The binder covered a surface of a putative quinol monooxygenase from Thermodesulfobacteriota where helices, strands and loops come together, with hydrophobic side chains lying beside charged and polar ones. The binder was a 116-residue nanobody (VHH), numbered here sequentially along its chain rather than by an antibody scheme. All structures and binding outcomes were computed, and none was measured.

Target sequence, possibly one domain of the protein: MNNNLVFTVQFDIKPEYISIFEKSLLHILNNMSAEDTFVSCYLDKNLSNETRYILYEIWNEPSVEAFIENQGSKEYRTEFNENIDNWTSSEKKVTMLAPVQEWHK

Starting nanobody sequence: EVQLVESGGGQVETGGSLRLSCQASGSTYLIQSVAWFRQRPGKEREFVATIDKLLNYTTYGSSVKGRFTISRDNAKSTVYLQMNSLKPEDTAVYYCYAKLKKGESWGQGTQVTVSS

Computed backbone of the complex, before any changes:
Amino acid sequence: MNNNLVFTVQFDIKPEYISIFEKSLLHILNNMSAEDTFVSCYLDKNLSNETRYILYEIWNEPSVEAFIENQGSKEYRTEFNENIDNWTSSEKKVTMLAPVQEWHK
Amino acid sequence: EVQLVESGGGQVETGGSLRLSCQASGSTYLIQSVAWFRQRPGKEREFVATIDKLLNYTTYGSSVKGRFTISRDNAKSTVYLQMNSLKPEDTAVYYCYAKLKKGESWGQGTQVTVSS
Repeated sequence: MNNNLVFTVQFDIKPEYISIFEKSLLHILNNMSAEDTFVSCYLDKNLSNETRYILYEIWNEPSVEAFIENQGSKEYRTEFNENIDNWTSSEKKVTMLAPVQEWHK
Repeated sequence: EVQLVESGGGQVETGGSLRLSCQASGSTYLIQSVAWFRQRPGKEREFVATIDKLLNYTTYGSSVKGRFTISRDNAKSTVYLQMNSLKPEDTAVYYCYAKLKKGESWGQGTQVTVSS
């Protein structure tokens, strides 16, 4: 398989901030998709709880530490990072994953 | 500008526990990660633990791994260091450190003394 870095991020967003959250997040996601080490990202909303968002991210970075160093300071993340704590109803949840297998049509 | 204030230090017997707090104020949005360092008597300042803001990823120094836990409470702008199974070798001044987008900030330190 591969040694890509794989993780999910779960956000729980206060209802009154959903629109600005989505706009700010999409700004990040659109820019990050052009990074050399970006592989893929899925952004999904929980069907039963429309204030809950889940990202599934795959990056060609050799480690978590490398990802944080290379991507964490990107200018396009600044406004989101400055405001996200005000928009969330609870602490974001990050889950690091190890690839096992994948299938594609 | 970011200010860091540590609290929770004190004296405890071997095998005991303490929880240190680091409260951040000012332009806290500049913080990229928060770490704890310590300076044992006669030694250089050494890394203890860190937590980053992007992924909440934690890393520990080898001498404290398994015994210390770093965590964050965003609502309080506070980072904690839970220190369990304390040993006399853990006696040190513990410093809170924040890596900023540019630059850094240090707290003034809090003394932890572990008696045998």

In the starting model, nanobody residues 52 to 57 in CDR2 lay against target F7, V64, F67, I68, E91, K92 and V94. Y29 in CDR1 touched target E82, and framework N74 hydrogen-bonded to target D85 and E91. In CDR3, K99 and K101 formed salt bridges with target E69 and E75, respectively. Each round applied changes to the current lead, initially this design, and was compared with it.

Round 1 made the change Y57F in CDR2, and the predicted affinity came out even with the current lead. The tyrosine had rested against target V64, while the phenylalanine also reached E65 and I68. The hydroxyl appeared dispensable at this stage, but the wider contact brought no advantage, and Y57 was retained.

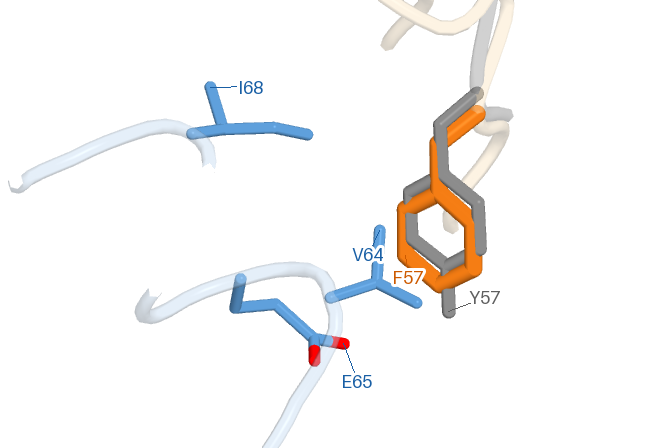
Y57F beside target V64, E65 and I68, with the old side chain in gray, the new one in orange and target residues in blue. Here and below, any dashes link polar atoms that lie close in one sampled model; the text goes by what most predictions agree on, which may be fewer bonds.

In round 2, with L54F in CDR2, the interface was modelled to bind about as well as before. The leucine had contacted target F67 and formed a backbone hydrogen bond to K92. Phenylalanine kept both and extended to I68, Q71, G72 and R77. The site evidently had room for a larger hydrophobic group, although the change was not adopted.

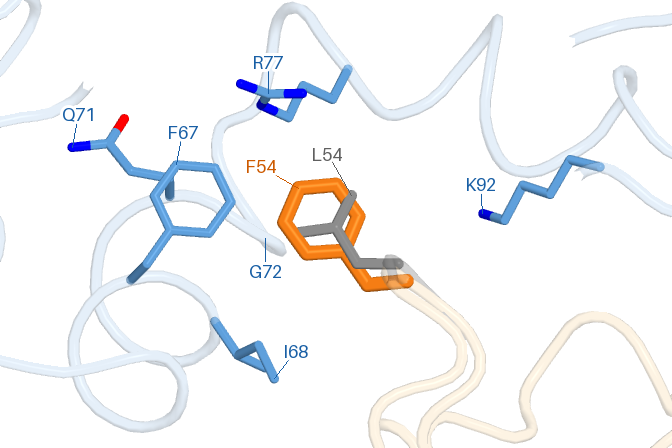
L54F with target F67, I68, Q71, G72, R77 and K92.

The Y57R variant of round 3 underperformed the current lead in predicted binding. Arginine could not be placed reliably where tyrosine had met target V64. A flexible, charged chain may be a poor substitute for a ring on this partly hydrophobic patch, even with the acidic E65 nearby.

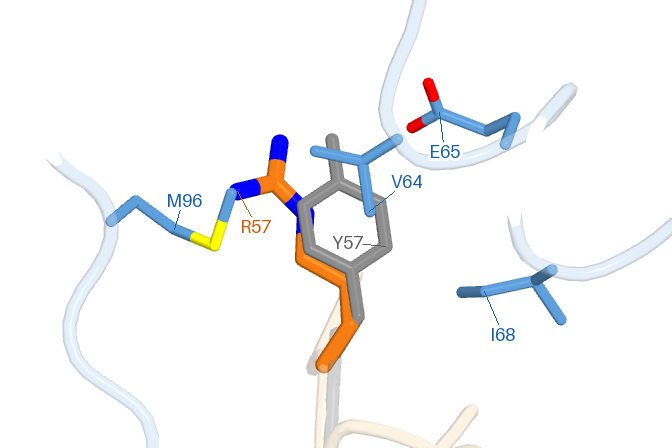
Y57R with target V64, E65, I68 and M96.

Round 4 introduced Y29K in CDR1, and the computed affinity was essentially level with the current lead. Lysine lay against target E82, as tyrosine had. Despite the opposite charges, no salt bridge appeared, and Y29 stayed.

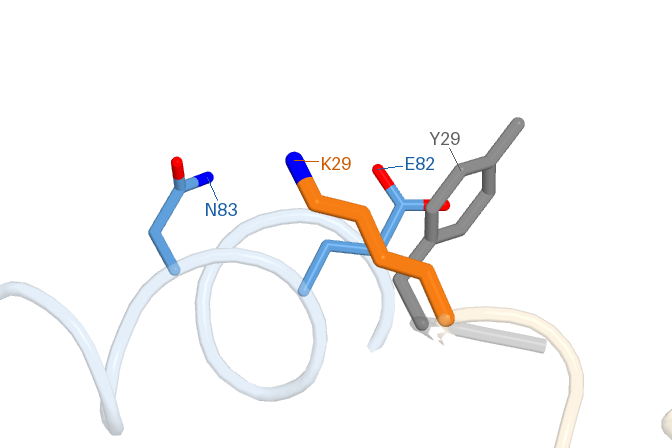
Y29K near target E82 and N83.

With L54I in round 5, the interface was predicted to bind worse. Isoleucine preserved the contact with target F67 and the backbone bond to K92, and added G72. Elsewhere, nanobody K101 gained a hydrogen bond to the backbone of target S73. These contacts did not explain the decline, although branching at the β-carbon, next to the backbone, may have strained the loop.

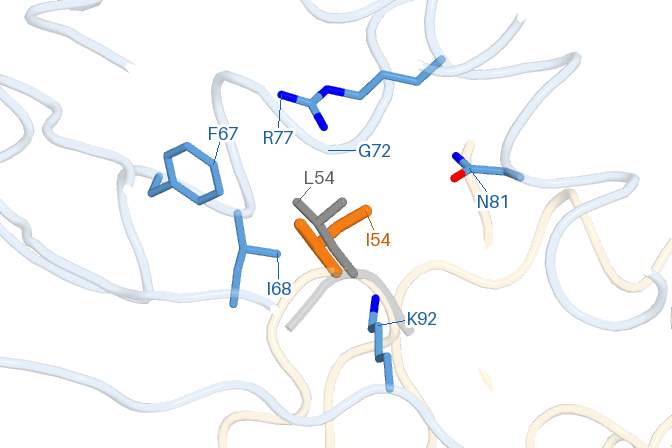
L54I with target F67, I68, G72, R77, N81 and K92.

In round 6, L54V fell far short of the current lead in modelled binding. No dependable placement was obtained for valine where leucine had met target F67. Valine shares the β-branch of isoleucine and is shorter, so the two results suggested that this position needed reach without bulk close to the backbone.

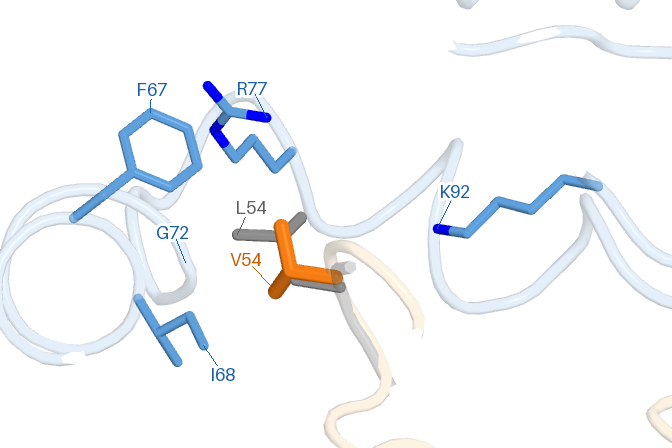
L54V with target F67, I68, G72, R77 and K92.

Round 7 tested K99H in CDR3, for which the expected affinity came out about even. The salt bridge to target E69 disappeared, and the shorter, largely neutral histidine found no consistent partner. The bridge probably contributed little, as is common for ion pairs exposed to water. The current lead kept K99.

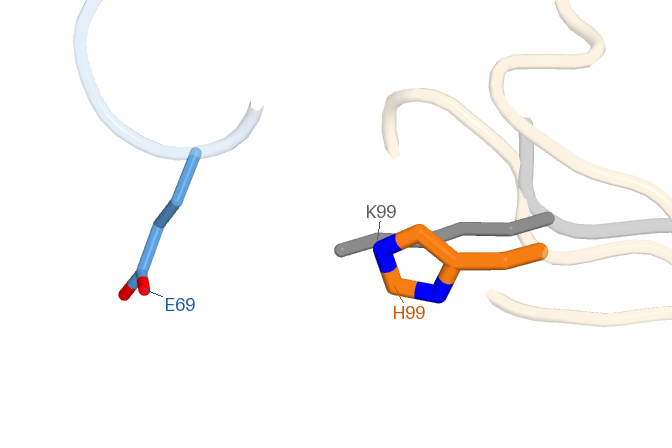
K99H near target E69.

For D52F in CDR2, in round 8, the interface was predicted to bind better. Both side chains contacted target I68, but an aromatic ring is a more natural partner for isoleucine than a carboxylate, which is costly to shield from water. The neighbouring nanobody residues also adjusted. K53 gained a hydrogen bond to the backbone of target N81, while L54 picked up Q71 and lost its backbone bond to K92. The variant became the current lead.

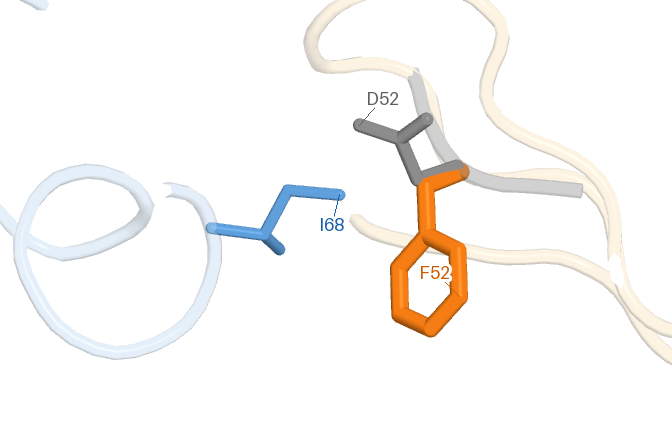
D52F against target I68.

Round 9 combined L54M/K101G, and the pair outperformed the current lead in computed binding. Leucine 54 had by then been touching target F67, I68 and Q71. Methionine kept F67 and I68 and exchanged Q71 for G72 and R77, consistent with a long, unbranched chain following the surface. In CDR3, glycine gave up the lysine's salt bridge to target E75 and hydrogen bond to T78, and made no lasting contact. Neither change was tested alone, so the gain could not be assigned to either. Both were carried forward.

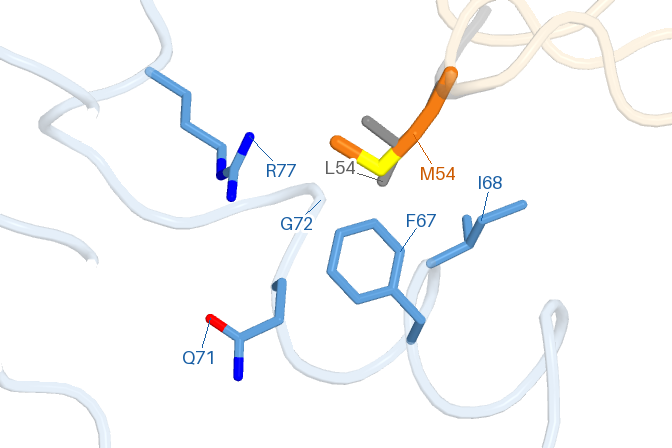
L54M with target F67, I68, Q71, G72 and R77.

Round 10 made the change K53N in CDR2, and the predicted affinity came out behind. The lysine had formed a salt bridge with target D85 and a hydrogen bond to the backbone of N81. Asparagine kept only the main-chain bond to K92, and nanobody N56 lost a hydrogen bond to that same target residue. The short, neutral amide presumably lacked the length and charge to engage N81 and D85.

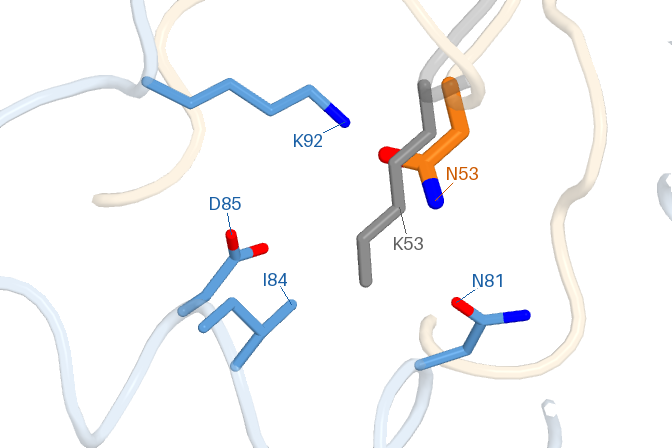
K53N with target N81, I84, D85 and K92.

With Y57L in round 11, the interface was modelled to bind far worse. In the current lead, the tyrosine now covered target V64, E65 and I68 and hydrogen-bonded to E65, whereas the position of leucine was uncertain. Since phenylalanine had been tolerated earlier, loss of the flat ring was a likelier cause than loss of the hydroxyl alone.

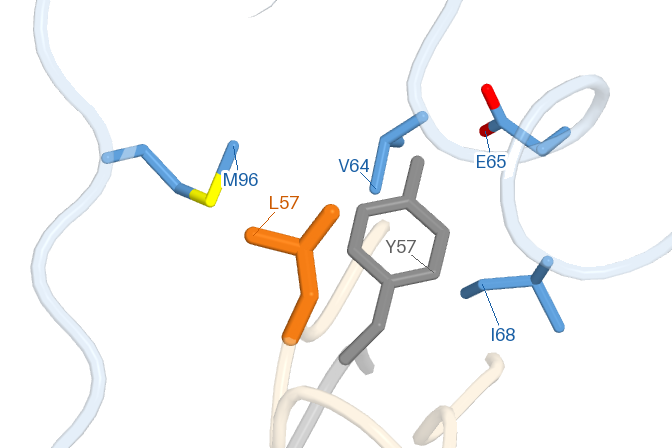
Y57L with target V64, E65, I68 and M96.

In round 12, L55M in CDR2 trailed the current lead by a wide margin in predicted binding. Leucine had sat among target F7, F67 and V94, and methionine added V64 and I68 to these. Nanobody M54 gained a backbone bond to target K92 but lost contact with I68, and the hydrogen bonds from nanobody K53 to the N81 backbone and from nanobody N56 to K92 were lost. The longer chain may have displaced the loop, touching more of the target at its neighbours' expense.

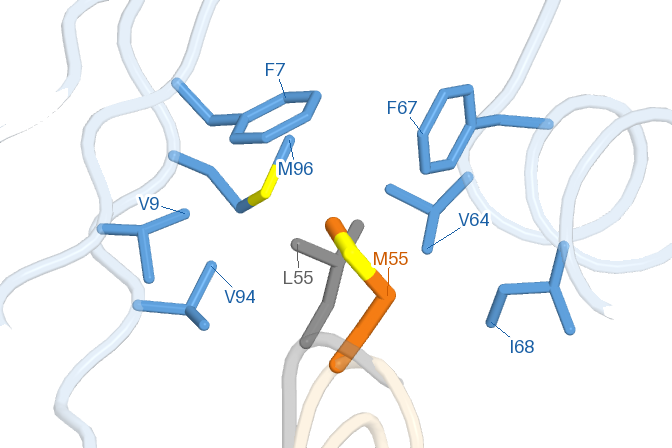
L55M with target F7, V9, V64, F67, I68 and V94.

Round 13 tested L55V, and the computed affinity came out far behind. The model gave no trustworthy position for valine, which was probably too short to fill the space between target F7, F67 and V94. With both a longer and a shorter hydrophobic residue disfavoured, this site appeared to select for shape as well as hydrophobicity.

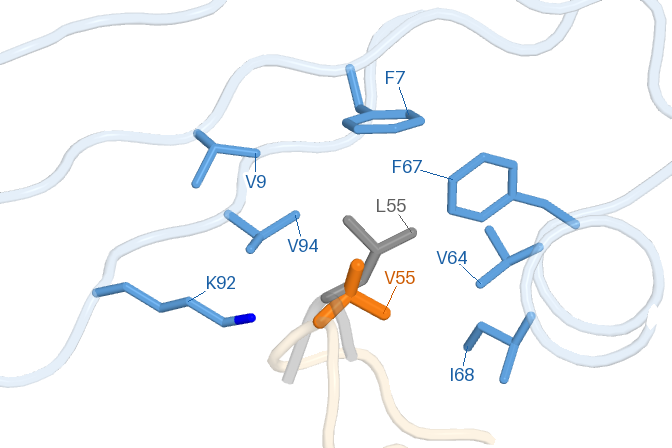
L55V with target F7, V9, V64, F67, I68, K92 and V94.

For F52I/L55E in round 14, the interface was expected to bind much worse. Neither new residue could be located with confidence, where the old ones had met target I68 and the F7, F67 and V94 cluster, respectively. Burying a carboxylate in that cluster would be unfavourable, but removal of the ring at position 52 may also have contributed, and the effects were not separated.

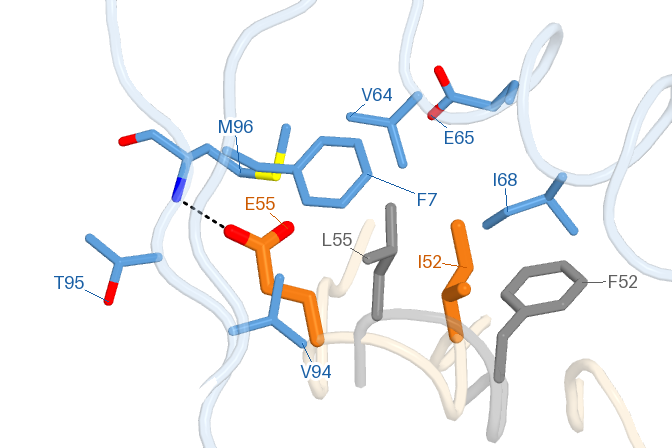
F52I/L55E with target F7, V64, E65, I68, V94 and M96.

The Y57H variant of round 15 surpassed the current lead in modelled binding and replaced it. Like tyrosine, histidine lay against target V64, E65 and I68 and hydrogen-bonded to E65, so the contacts alone did not account for the gain. A smaller polar ring may have fitted better beside the glutamate while keeping the aromatic face that arginine and leucine lacked.

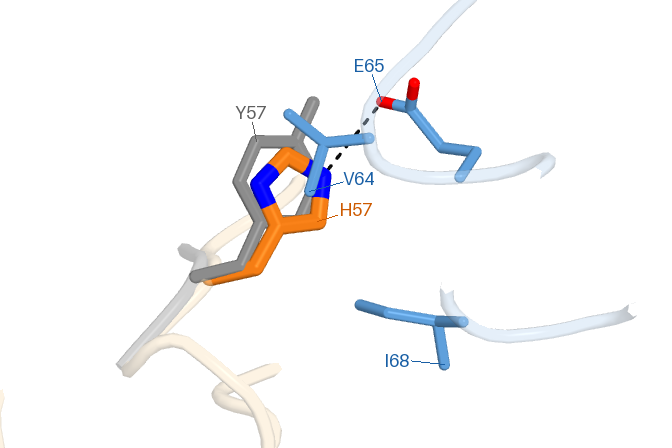
Y57H with target V64, E65 and I68.

Round 16 introduced Y29A, and the predicted affinity came out about even. Alanine still touched target E82, and nanobody N74 gained a hydrogen bond to target E91. Removing the ring at no evident cost suggested that it had added little. The change was not kept.

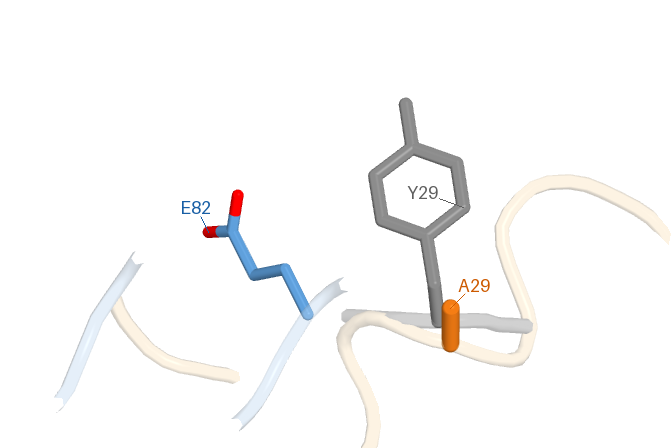
Y29A near target E82.

With K53L/M54S in round 17, the interface was computed to bind far worse. Neither replacement had a well-defined position. Leucine could not reproduce the lysine's side-chain bonds to target N81 and D85, and serine was probably too small and polar to cover F67, I68, G72 and R77 as methionine had. Either loss, or both, could have been responsible.

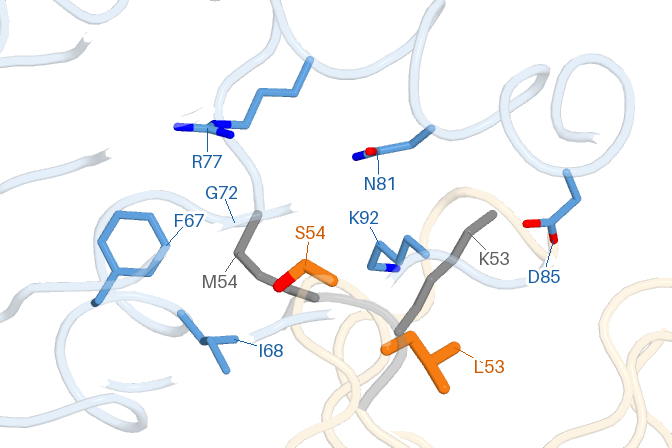
K53L/M54S with target F67, I68, G72, R77, N81, D85 and K92.

In round 18, Y29H roughly matched the current lead in predicted binding. Tyrosine had rested on target E82, while histidine only grazed N81 and E82. As with lysine and alanine, the identity of this side chain seemed to matter little, and Y29 remained.

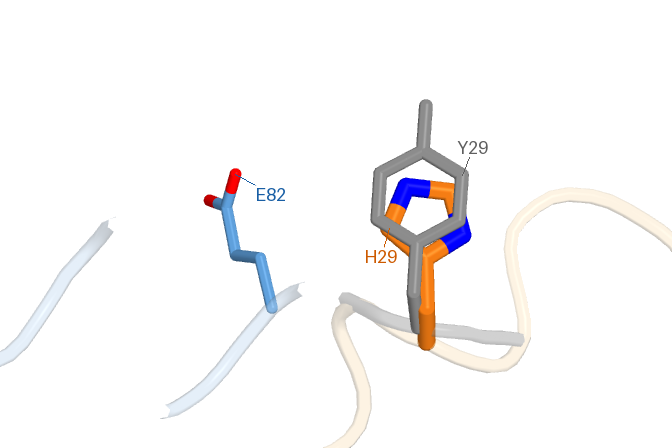
Y29H near target E82.

The best design overall was the round 15 variant, carrying D52F/L54M/Y57H/K101G. It was predicted to bind far better than the starting nanobody, although confidence in its modelled interface was moderate.

Final nanobody sequence: EVQLVESGGGQVETGGSLRLSCQASGSTYLIQSVAWFRQRPGKEREFVATIFKMLNHTTYGSSVKGRFTISRDNAKSTVYLQMNSLKPEDTAVYYCYAKLGKGESWGQGTQVTVSS

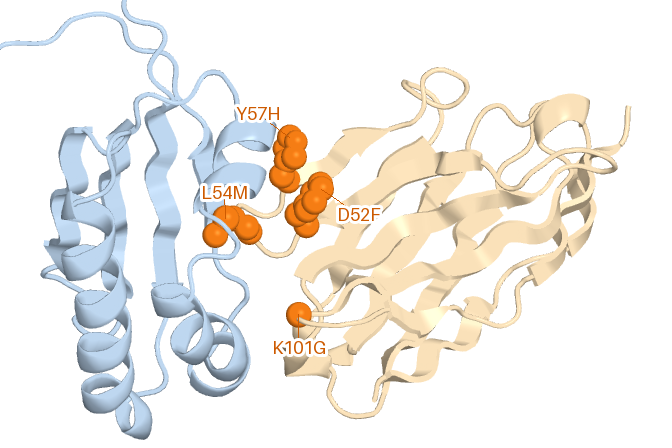
The whole final complex, with the target in pale blue, the nanobody in pale orange and the side chains that differ from the start as orange spheres.

Taken together, the predictions favoured an interface carried by CDR2. At nanobody position 55, they preferred leucine in the hydrophobic site formed by target F7, F67 and V94. Position 52 did better with phenylalanine than aspartate against target I68. Position 54 suited a sizeable hydrophobic side chain without a β-branch over target F67, with methionine adopted only alongside K101G. Position 57 favoured an aromatic ring over target V64, E65 and I68, with histidine the best of those tried, and position 53 favoured lysine reaching target N81 and D85.

Nanobody N56 hydrogen-bonded to target K92, and N74 to target D85 and E91, but neither was varied. Also untested were the like-charge approaches of framework R72 to target K92 and framework D73 to target E91. Position 29 was permissive, and the CDR3 salt bridges appeared dispensable.

The predictions argued against lengthening or shortening the side chain at 55, β-branching at 54, non-aromatic residues at 57 and removing the lysine at 53. They favoured side chains whose shape and charge fitted each site over those that merely touched more of the target.